# A helical minibinder on the surface of HPr

The binder covers a patch of the bacterial phosphocarrier protein HPr formed by two helical stretches and their neighbouring loops. Exposed leucine, methionine and alanine side chains lie there beside arginines, a histidine and an aspartate.

Target sequence: MPTHKAVVTASVGLHARPAAVFVRAVTDTGLPVTIAKAGISGVDARSLLQVMAADFHHGCEVELGVNETALNGPASHQEAREALKDLAGLLESQGAP

Starting binder, 78 residues: SVAEKRAIVGGYNPILDIIDSLLNILAEIMFAHPGDTRIQKKVFQGFAILKKEAKFVLRPKRKVEKEIMKALGIPPNN

In silico complex, binder last:
Amino acid sequence: MPTHKAVVTASVGLHARPAAVFVRAVTDTGLPVTIAKAGISGVDARSLLQVMAADFHHGCEVELGVNETALNGPASHQEAREALKDLAGLLESQGAP
Amino acid sequence: SVAEKRAIVGGYNPILDIIDSLLNILAEIMFAHPGDTRIQKKVFQGFAILKKEAKFVLRPKRKVEKEIMKALGIPPNN
């Protein structure tokens, strides 16, 4: 299962605009991306409701993942890894002034 | 049937569907009005209210599910 660690850098955390921007980017991948932190199972990163309700605060270390059942062969695994890297970059860019 | 009633109680909540729809509508309004600080402030307040409501609905349901199942005549662990 492809995964990628990231840090939530938006000062408000994954709420409001940072959350909506992230969820839209996830939806644009077309992949069933999950986002997890210590103490919770991964939630559906395509769901603005679930992302906001799980309280991913500023500075929170998260793990992004794609379920293996959505992947078919080495090319789809590589696409998933690249998408997760881009999403992690997005999360880490939201704290820039 | 009992299976249908338990599926309704345990797996589906129409309030969460409404909250999810409202959150998506707020996001669209936010994206459509990027320079309007009054709209952005109101949208941010709406996100906060809906998040609180979603967390209230998602709080541990075990007691609530027990109450509903009791009212329907269903044993609490079925």
């Amino acid at each position: 299962m492809p995964t990628h660690k990231a840090v939530v850098t938006a000062s408000v955390g994954l709420h409001a605009r940072p959350a909506a921007v992230f969820v839209r980017a996830v939806t644009d991948t077309g992949l069933p991306v999950t986002i997890a932190k210590a103490g919770i199972s991964g939630v559906d990163a395509r769901s603005l409701l679930q992302v906001m309700a799980a309280d991913f605060h500023h500075g929170c270390e998260v793990e992004l993942g794609v379920n293996e059942t959505a992947l078919n062969g080495p090319a789809s695994h590589q696409e998933a890894r690249e998408a997760l890297k881009d999403l992690a970059g997005l999360l880490e860019s939201q704290g820039a002034p | 049937s009992v299976a249908e009633k338990r599926a309704i109680v345990g797996g589906y909540n129409p309030i969460l569907d409404i909250i999810d729809s409202l959150l998506n509508i707020l996001a669209e309004i936010m994206f459509a009005h990027p320079g309007d600080t009054r709209i952005q402030k109101k949208v941010f307040q709406g996100f906060a209210i809906l998040k609180k409501e979603a967390k209230f609905v998602l709080r541990p349901k075990r007691k609530v599910e027990k109450e509903i199942m009791k009212a329907l005549g269903i044993p609490p662990n079925n």

All structures and binding effects here are computed, and none of these binders has been made or tested. Binder helix 1 runs from HPr's L49 to its V21 and R24, while helix 2 covers HPr's H15, A16, M52 and D55. Each step mutates the reference, meaning the best design so far. Residues belong to the binder unless assigned to HPr.

## The rim near HPr's A53

Step 1 makes L58→Q in helix 2, and predicted binding is about the same. The leucine only grazes HPr's L49 and A53, and glutamine still grazes the latter, so there seems little to lose. The reference keeps L58.

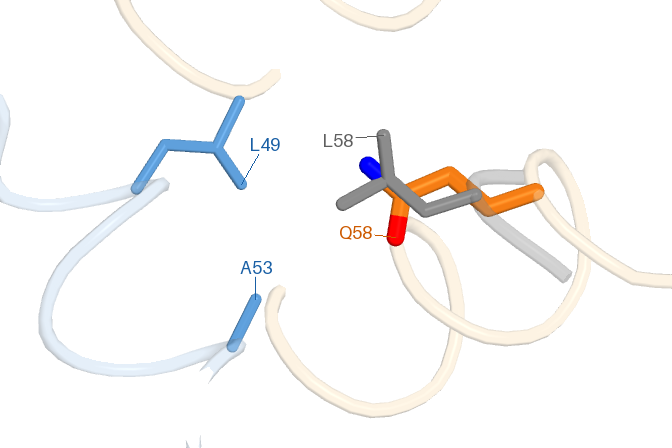
L58→Q beside HPr's L49 and A53, with the old side chain gray, the new one orange and target residues blue. Here and below, any dashes link polar atoms that lie close in one sampled model; the text follows the consensus of the predictions, so the two can differ.

## Across the two binder helices

Step 2, L23→R/F31→Y/K55→I, is expected to give a much weaker binder. In the reference, L23 sits against HPr's L48, L49 and M52, F31 covers HPr's A20, V21 and R24, and K55 forms a salt bridge with HPr's D55. The variant cannot be placed reliably. Burying a charge, adding a hydroxyl and removing a salt bridge could each contribute.

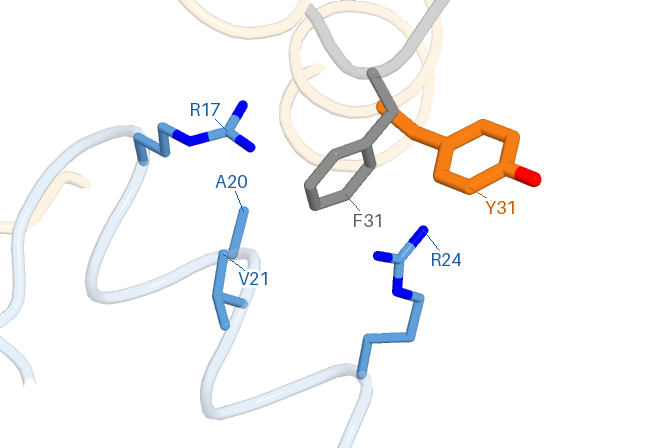
F31→Y, laid onto the reference pose, with HPr's R17, A20, V21 and R24.

With M30→F/F31→H/F47→V, step 3 is also predicted to bind far more weakly. M30 normally rests on HPr's R17, and F47 spans HPr's A16 and M52. Three nonpolar side chains change together and no dependable binding arrangement emerges, so their effects cannot be separated.

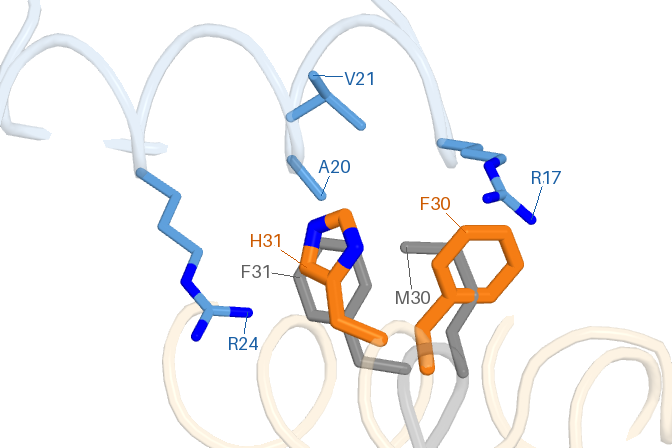
F31→H and M30→F near HPr's R17, A20, V21 and R24.

Step 4 combines A27→L/K51→F/L58→M, and a much weaker binder is expected. A27 lightly touches HPr's A20 and L48, where leucine might be crowded, and phenylalanine cannot keep K51's salt bridge to HPr's D55. Both explanations are tentative because the variant's placement is uncertain.

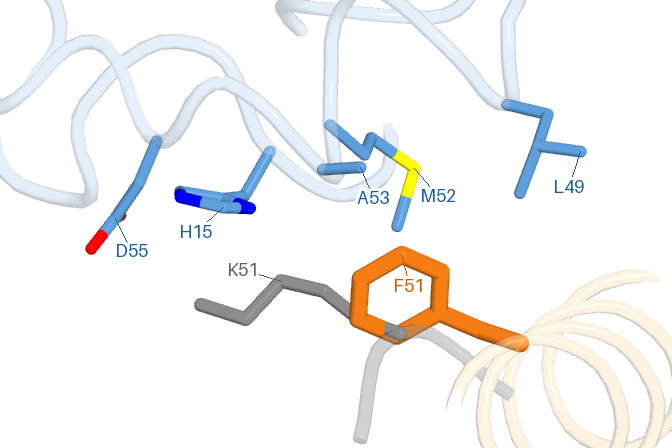
K51→F with HPr's H15, L49, M52, A53 and D55.

In step 5, D20→W/L23→V/K51→W makes for a far weaker predicted binder. Bulky rings replace D20, beside HPr's L49, and the salt-bridging K51, while valine shortens a side chain in the hydrophobic centre. The fit may suffer at any of these sites, and there is no trustworthy complex to show which.

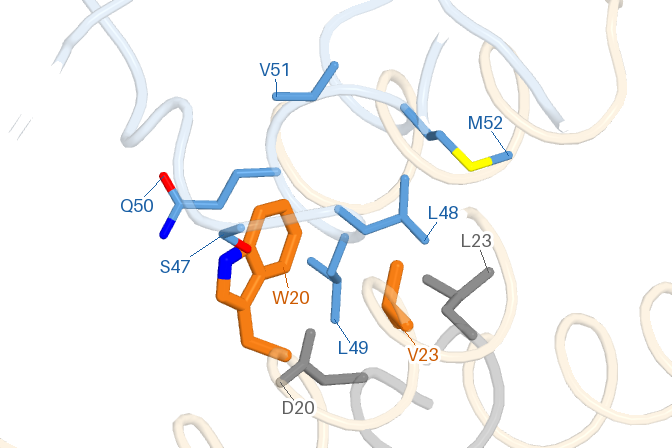
L23→V and D20→W, laid onto the reference pose, with HPr's S47 through M52.

## Along helix 1

Step 6 tries L16→F alone, and the result is expected to be a weaker binder. Leucine packs against HPr's L49, whereas phenylalanine only brushes it. The flat ring apparently fits less well, and a new contact between F47 and HPr's L48 does not compensate.

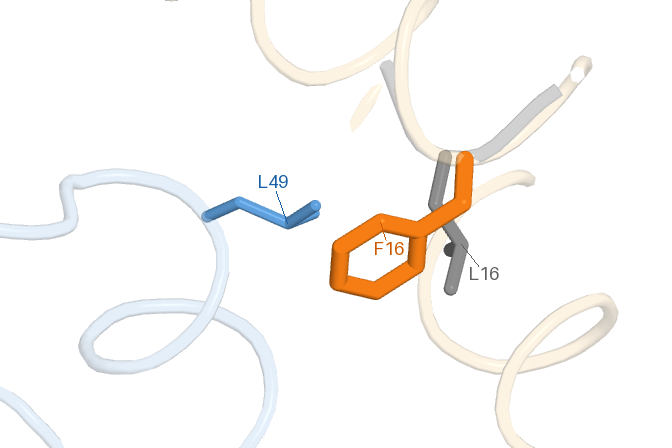
L16→F next to HPr's L49.

A much weaker binder is predicted for step 7, M30→W. The flexible methionine lies against HPr's R17, but with tryptophan the binder has no well-defined position. This single mutation suggests that a large, rigid ring is hard to accommodate here.

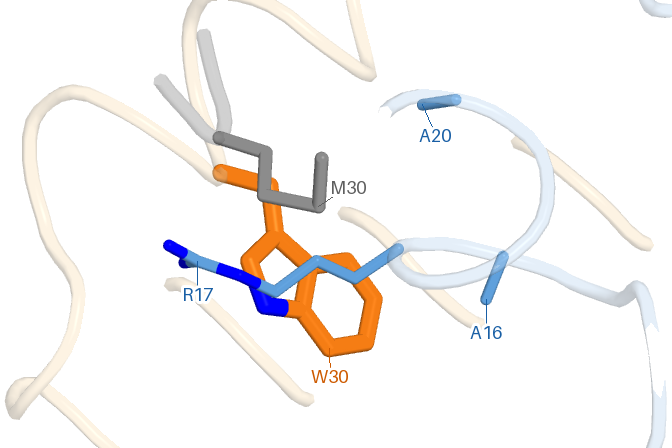
M30→W with HPr's A16, R17 and A20.

Step 8 tries D20→E, which is expected to give a stronger binder. Aspartate simply rests against HPr's L49. Glutamate keeps that contact, packs against HPr's S47, and hydrogen-bonds both to that serine and to the backbone of HPr's L48 and L49. One extra methylene probably brings the same charge within reach of these partners. E20 enters the reference.

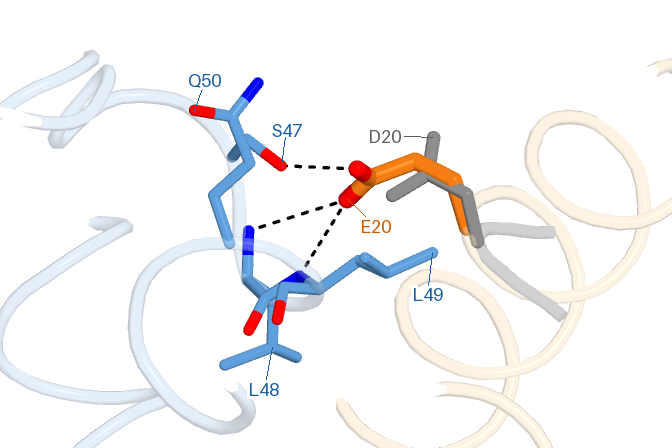
D20→E beside HPr's S47, L48, L49 and Q50.

For step 9, E20→L/A48→D/E67→Q, the prediction is a far weaker binder. Leucine cannot make E20's side-chain hydrogen bonds, while A48 and E67 in helix 2 have no lasting contact with HPr. Position 20 is therefore the likeliest cause, although it is not isolated and the variant's placement is unreliable.

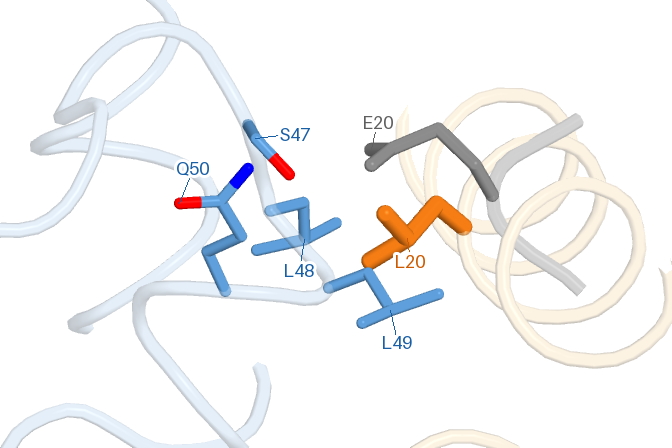
E20→L, laid onto the reference pose, with HPr's S47 through Q50.

Step 10 takes F31→H by itself and is expected to yield a much weaker binder. Histidine meets HPr's A20, V21 and R24 just as phenylalanine does, so the contacts do not explain the loss. A smaller, more polar ring may be a poorer cover for the nonpolar atoms there.

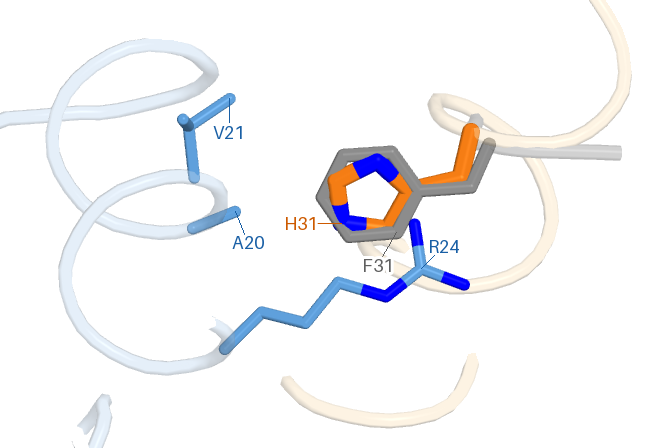
F31→H against HPr's A20, V21 and R24.

L23→M, in step 11, gives a stronger predicted binder. In the current reference, leucine packs against HPr's L48 and L49, and the longer, unbranched methionine also reaches HPr's M52. Elsewhere F44 gains contact with HPr's H15, while E20 loses its hydrogen bond to the backbone of HPr's L49. The added packing may outweigh that loss, and M23 is carried forward.

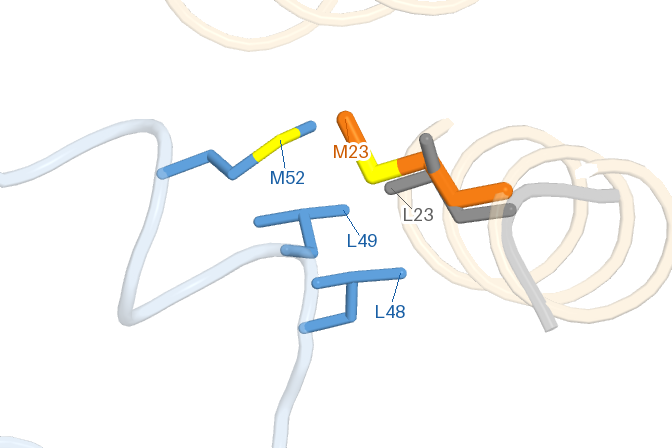
L23→M among HPr's L48, L49 and M52.

## Along helix 2

Step 12 introduces R6→K/T37→R/F44→Q and is expected to produce a weaker binder. Positions 6 and 37 make no persistent contact with HPr before or after. F44 lies over HPr's H15 and A16, whereas glutamine only skims the alanine, so losing the ring is a plausible but unproven cause.

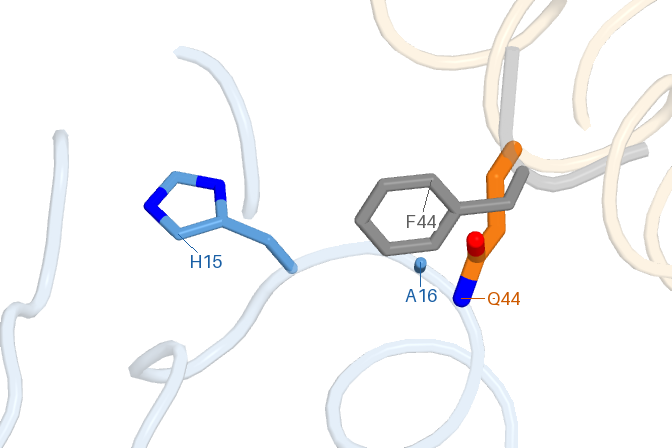
F44→Q near HPr's H15 and A16.

After A54→T in step 13, the design is predicted to be a weaker binder. Both side chains touch HPr's L49, but other contacts disappear: M23 with HPr's M52, F44 with HPr's H15, and K55 with HPr's A53. The branched threonine may nudge the helices out of position.

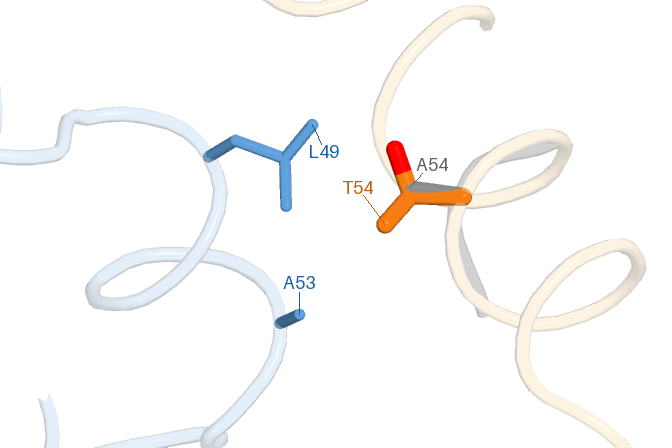
A54→T beside HPr's L49 and A53.

Step 14 introduces G11→M/A48→D/K51→Y, and a stronger binder is expected. Position 11 stays off the interface, and position 48 still only grazes HPr's H15. Tyrosine keeps lysine's contacts with HPr's H15 and M52, adds packing against HPr's A53 and D55, and replaces the salt bridge to that aspartate with a hydrogen bond. E20 and K55 also gain hydrogen bonds to HPr's backbone, at L49 and A53 respectively. A ring with a polar tip seems suited to this mixed surface, but no variant isolates its effect. All three mutations join the reference.

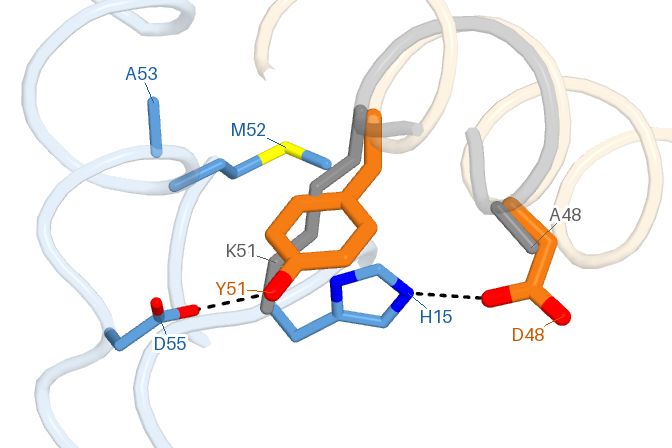
K51→Y and A48→D with HPr's H15, M52, A53 and D55.

Step 15, A54→L, is expected to make a weaker binder. Leucine keeps the contact with HPr's L49 and adds HPr's A53, yet E20 loses its packing against HPr's S47 and its hydrogen bonds to HPr's backbone. As with threonine, extra bulk here appears to disturb contacts elsewhere.

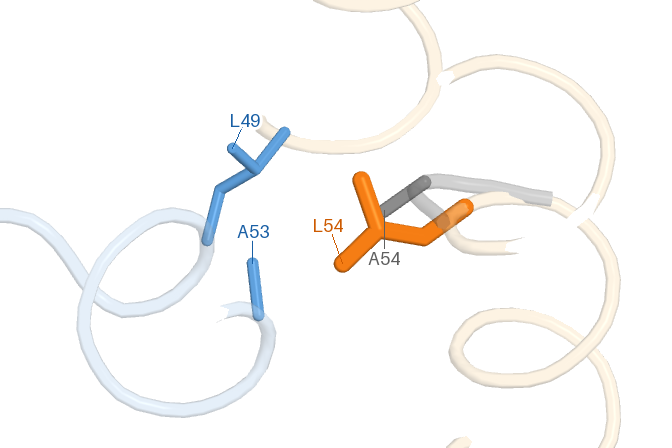
A54→L beside HPr's L49 and A53.

## The end and middle of helix 1

With M30→Y/F31→E/Q40→W in step 16, a far weaker binder is predicted. Large rings replace M30, which rests on HPr's R17, and helix 2's Q40, which just reaches it. Glutamate puts a charge where F31 covers HPr's A20 and V21. No convincing complex emerges, consistent with the sensitivity of positions 30 and 31 to single mutations.

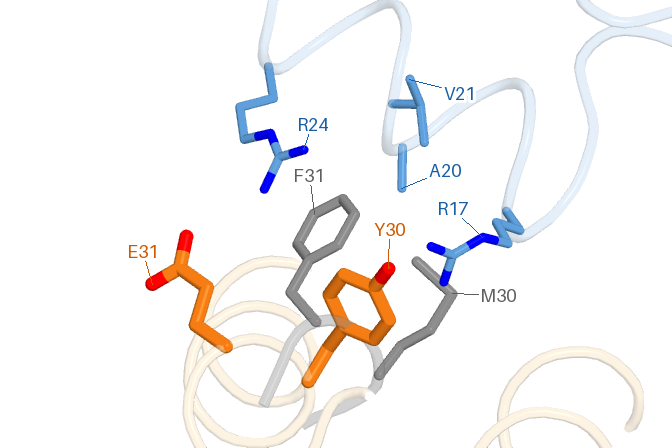
F31→E and M30→Y, laid onto the reference pose, with HPr's R17, A20, V21 and R24.

Step 17 makes the reversal M23→L, and the binder is expected to be about equally strong. Leucine now contacts HPr's L48, L49 and M52, as methionine does. Methionine's earlier advantage thus seems to depend on the surrounding sequence, perhaps on whether leucine can reach HPr's M52. The reference keeps M23.

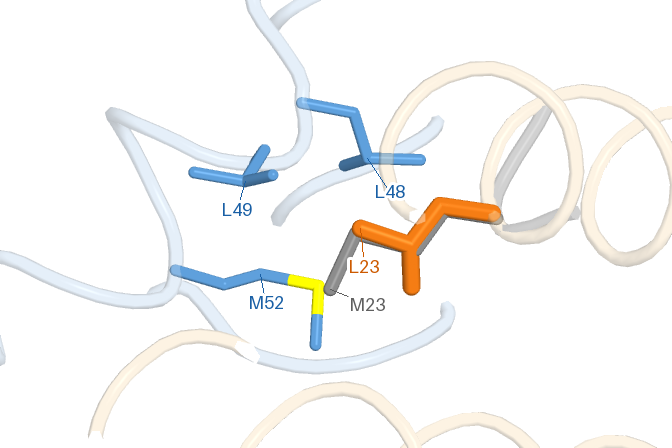
M23→L among HPr's L48, L49 and M52.

## The interface as a whole

The best design is the reference from step 14. It carries G11→M/D20→E/L23→M/A48→D/K51→Y and is expected to be a much stronger binder than the start.

Final sequence: SVAEKRAIVGMYNPILDIIESLMNILAEIMFAHPGDTRIQKKVFQGFDILYKEAKFVLRPKRKVEKEIMKALGIPPNN

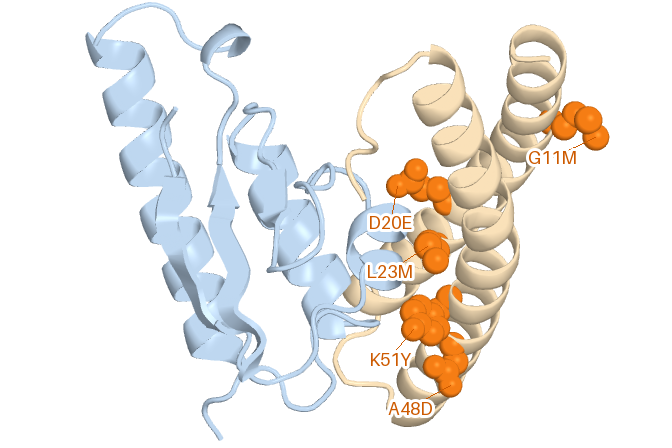
The final complex, with HPr pale blue, the binder pale orange and side chains that differ from the start as orange spheres.

The predictions favor a nonpolar cover over HPr's L48, L49 and M52, supplied by L16, I19, F47, a small alanine at 54, and methionine or leucine at 23. Beside it, they favor glutamate at 20 to hydrogen-bond with HPr's S47 and the adjoining backbone. Y51 and K55 engage HPr's A53 and D55, though neither is examined alone. At the other end, the preferred set is flexible M30 on HPr's R17, F31 over HPr's A20, V21 and R24, and probably F44 over HPr's H15 and A16.

The predictions argue against enlarging position 54, and against phenylalanine at 16, tryptophan at 30 or a polar replacement such as histidine at 31.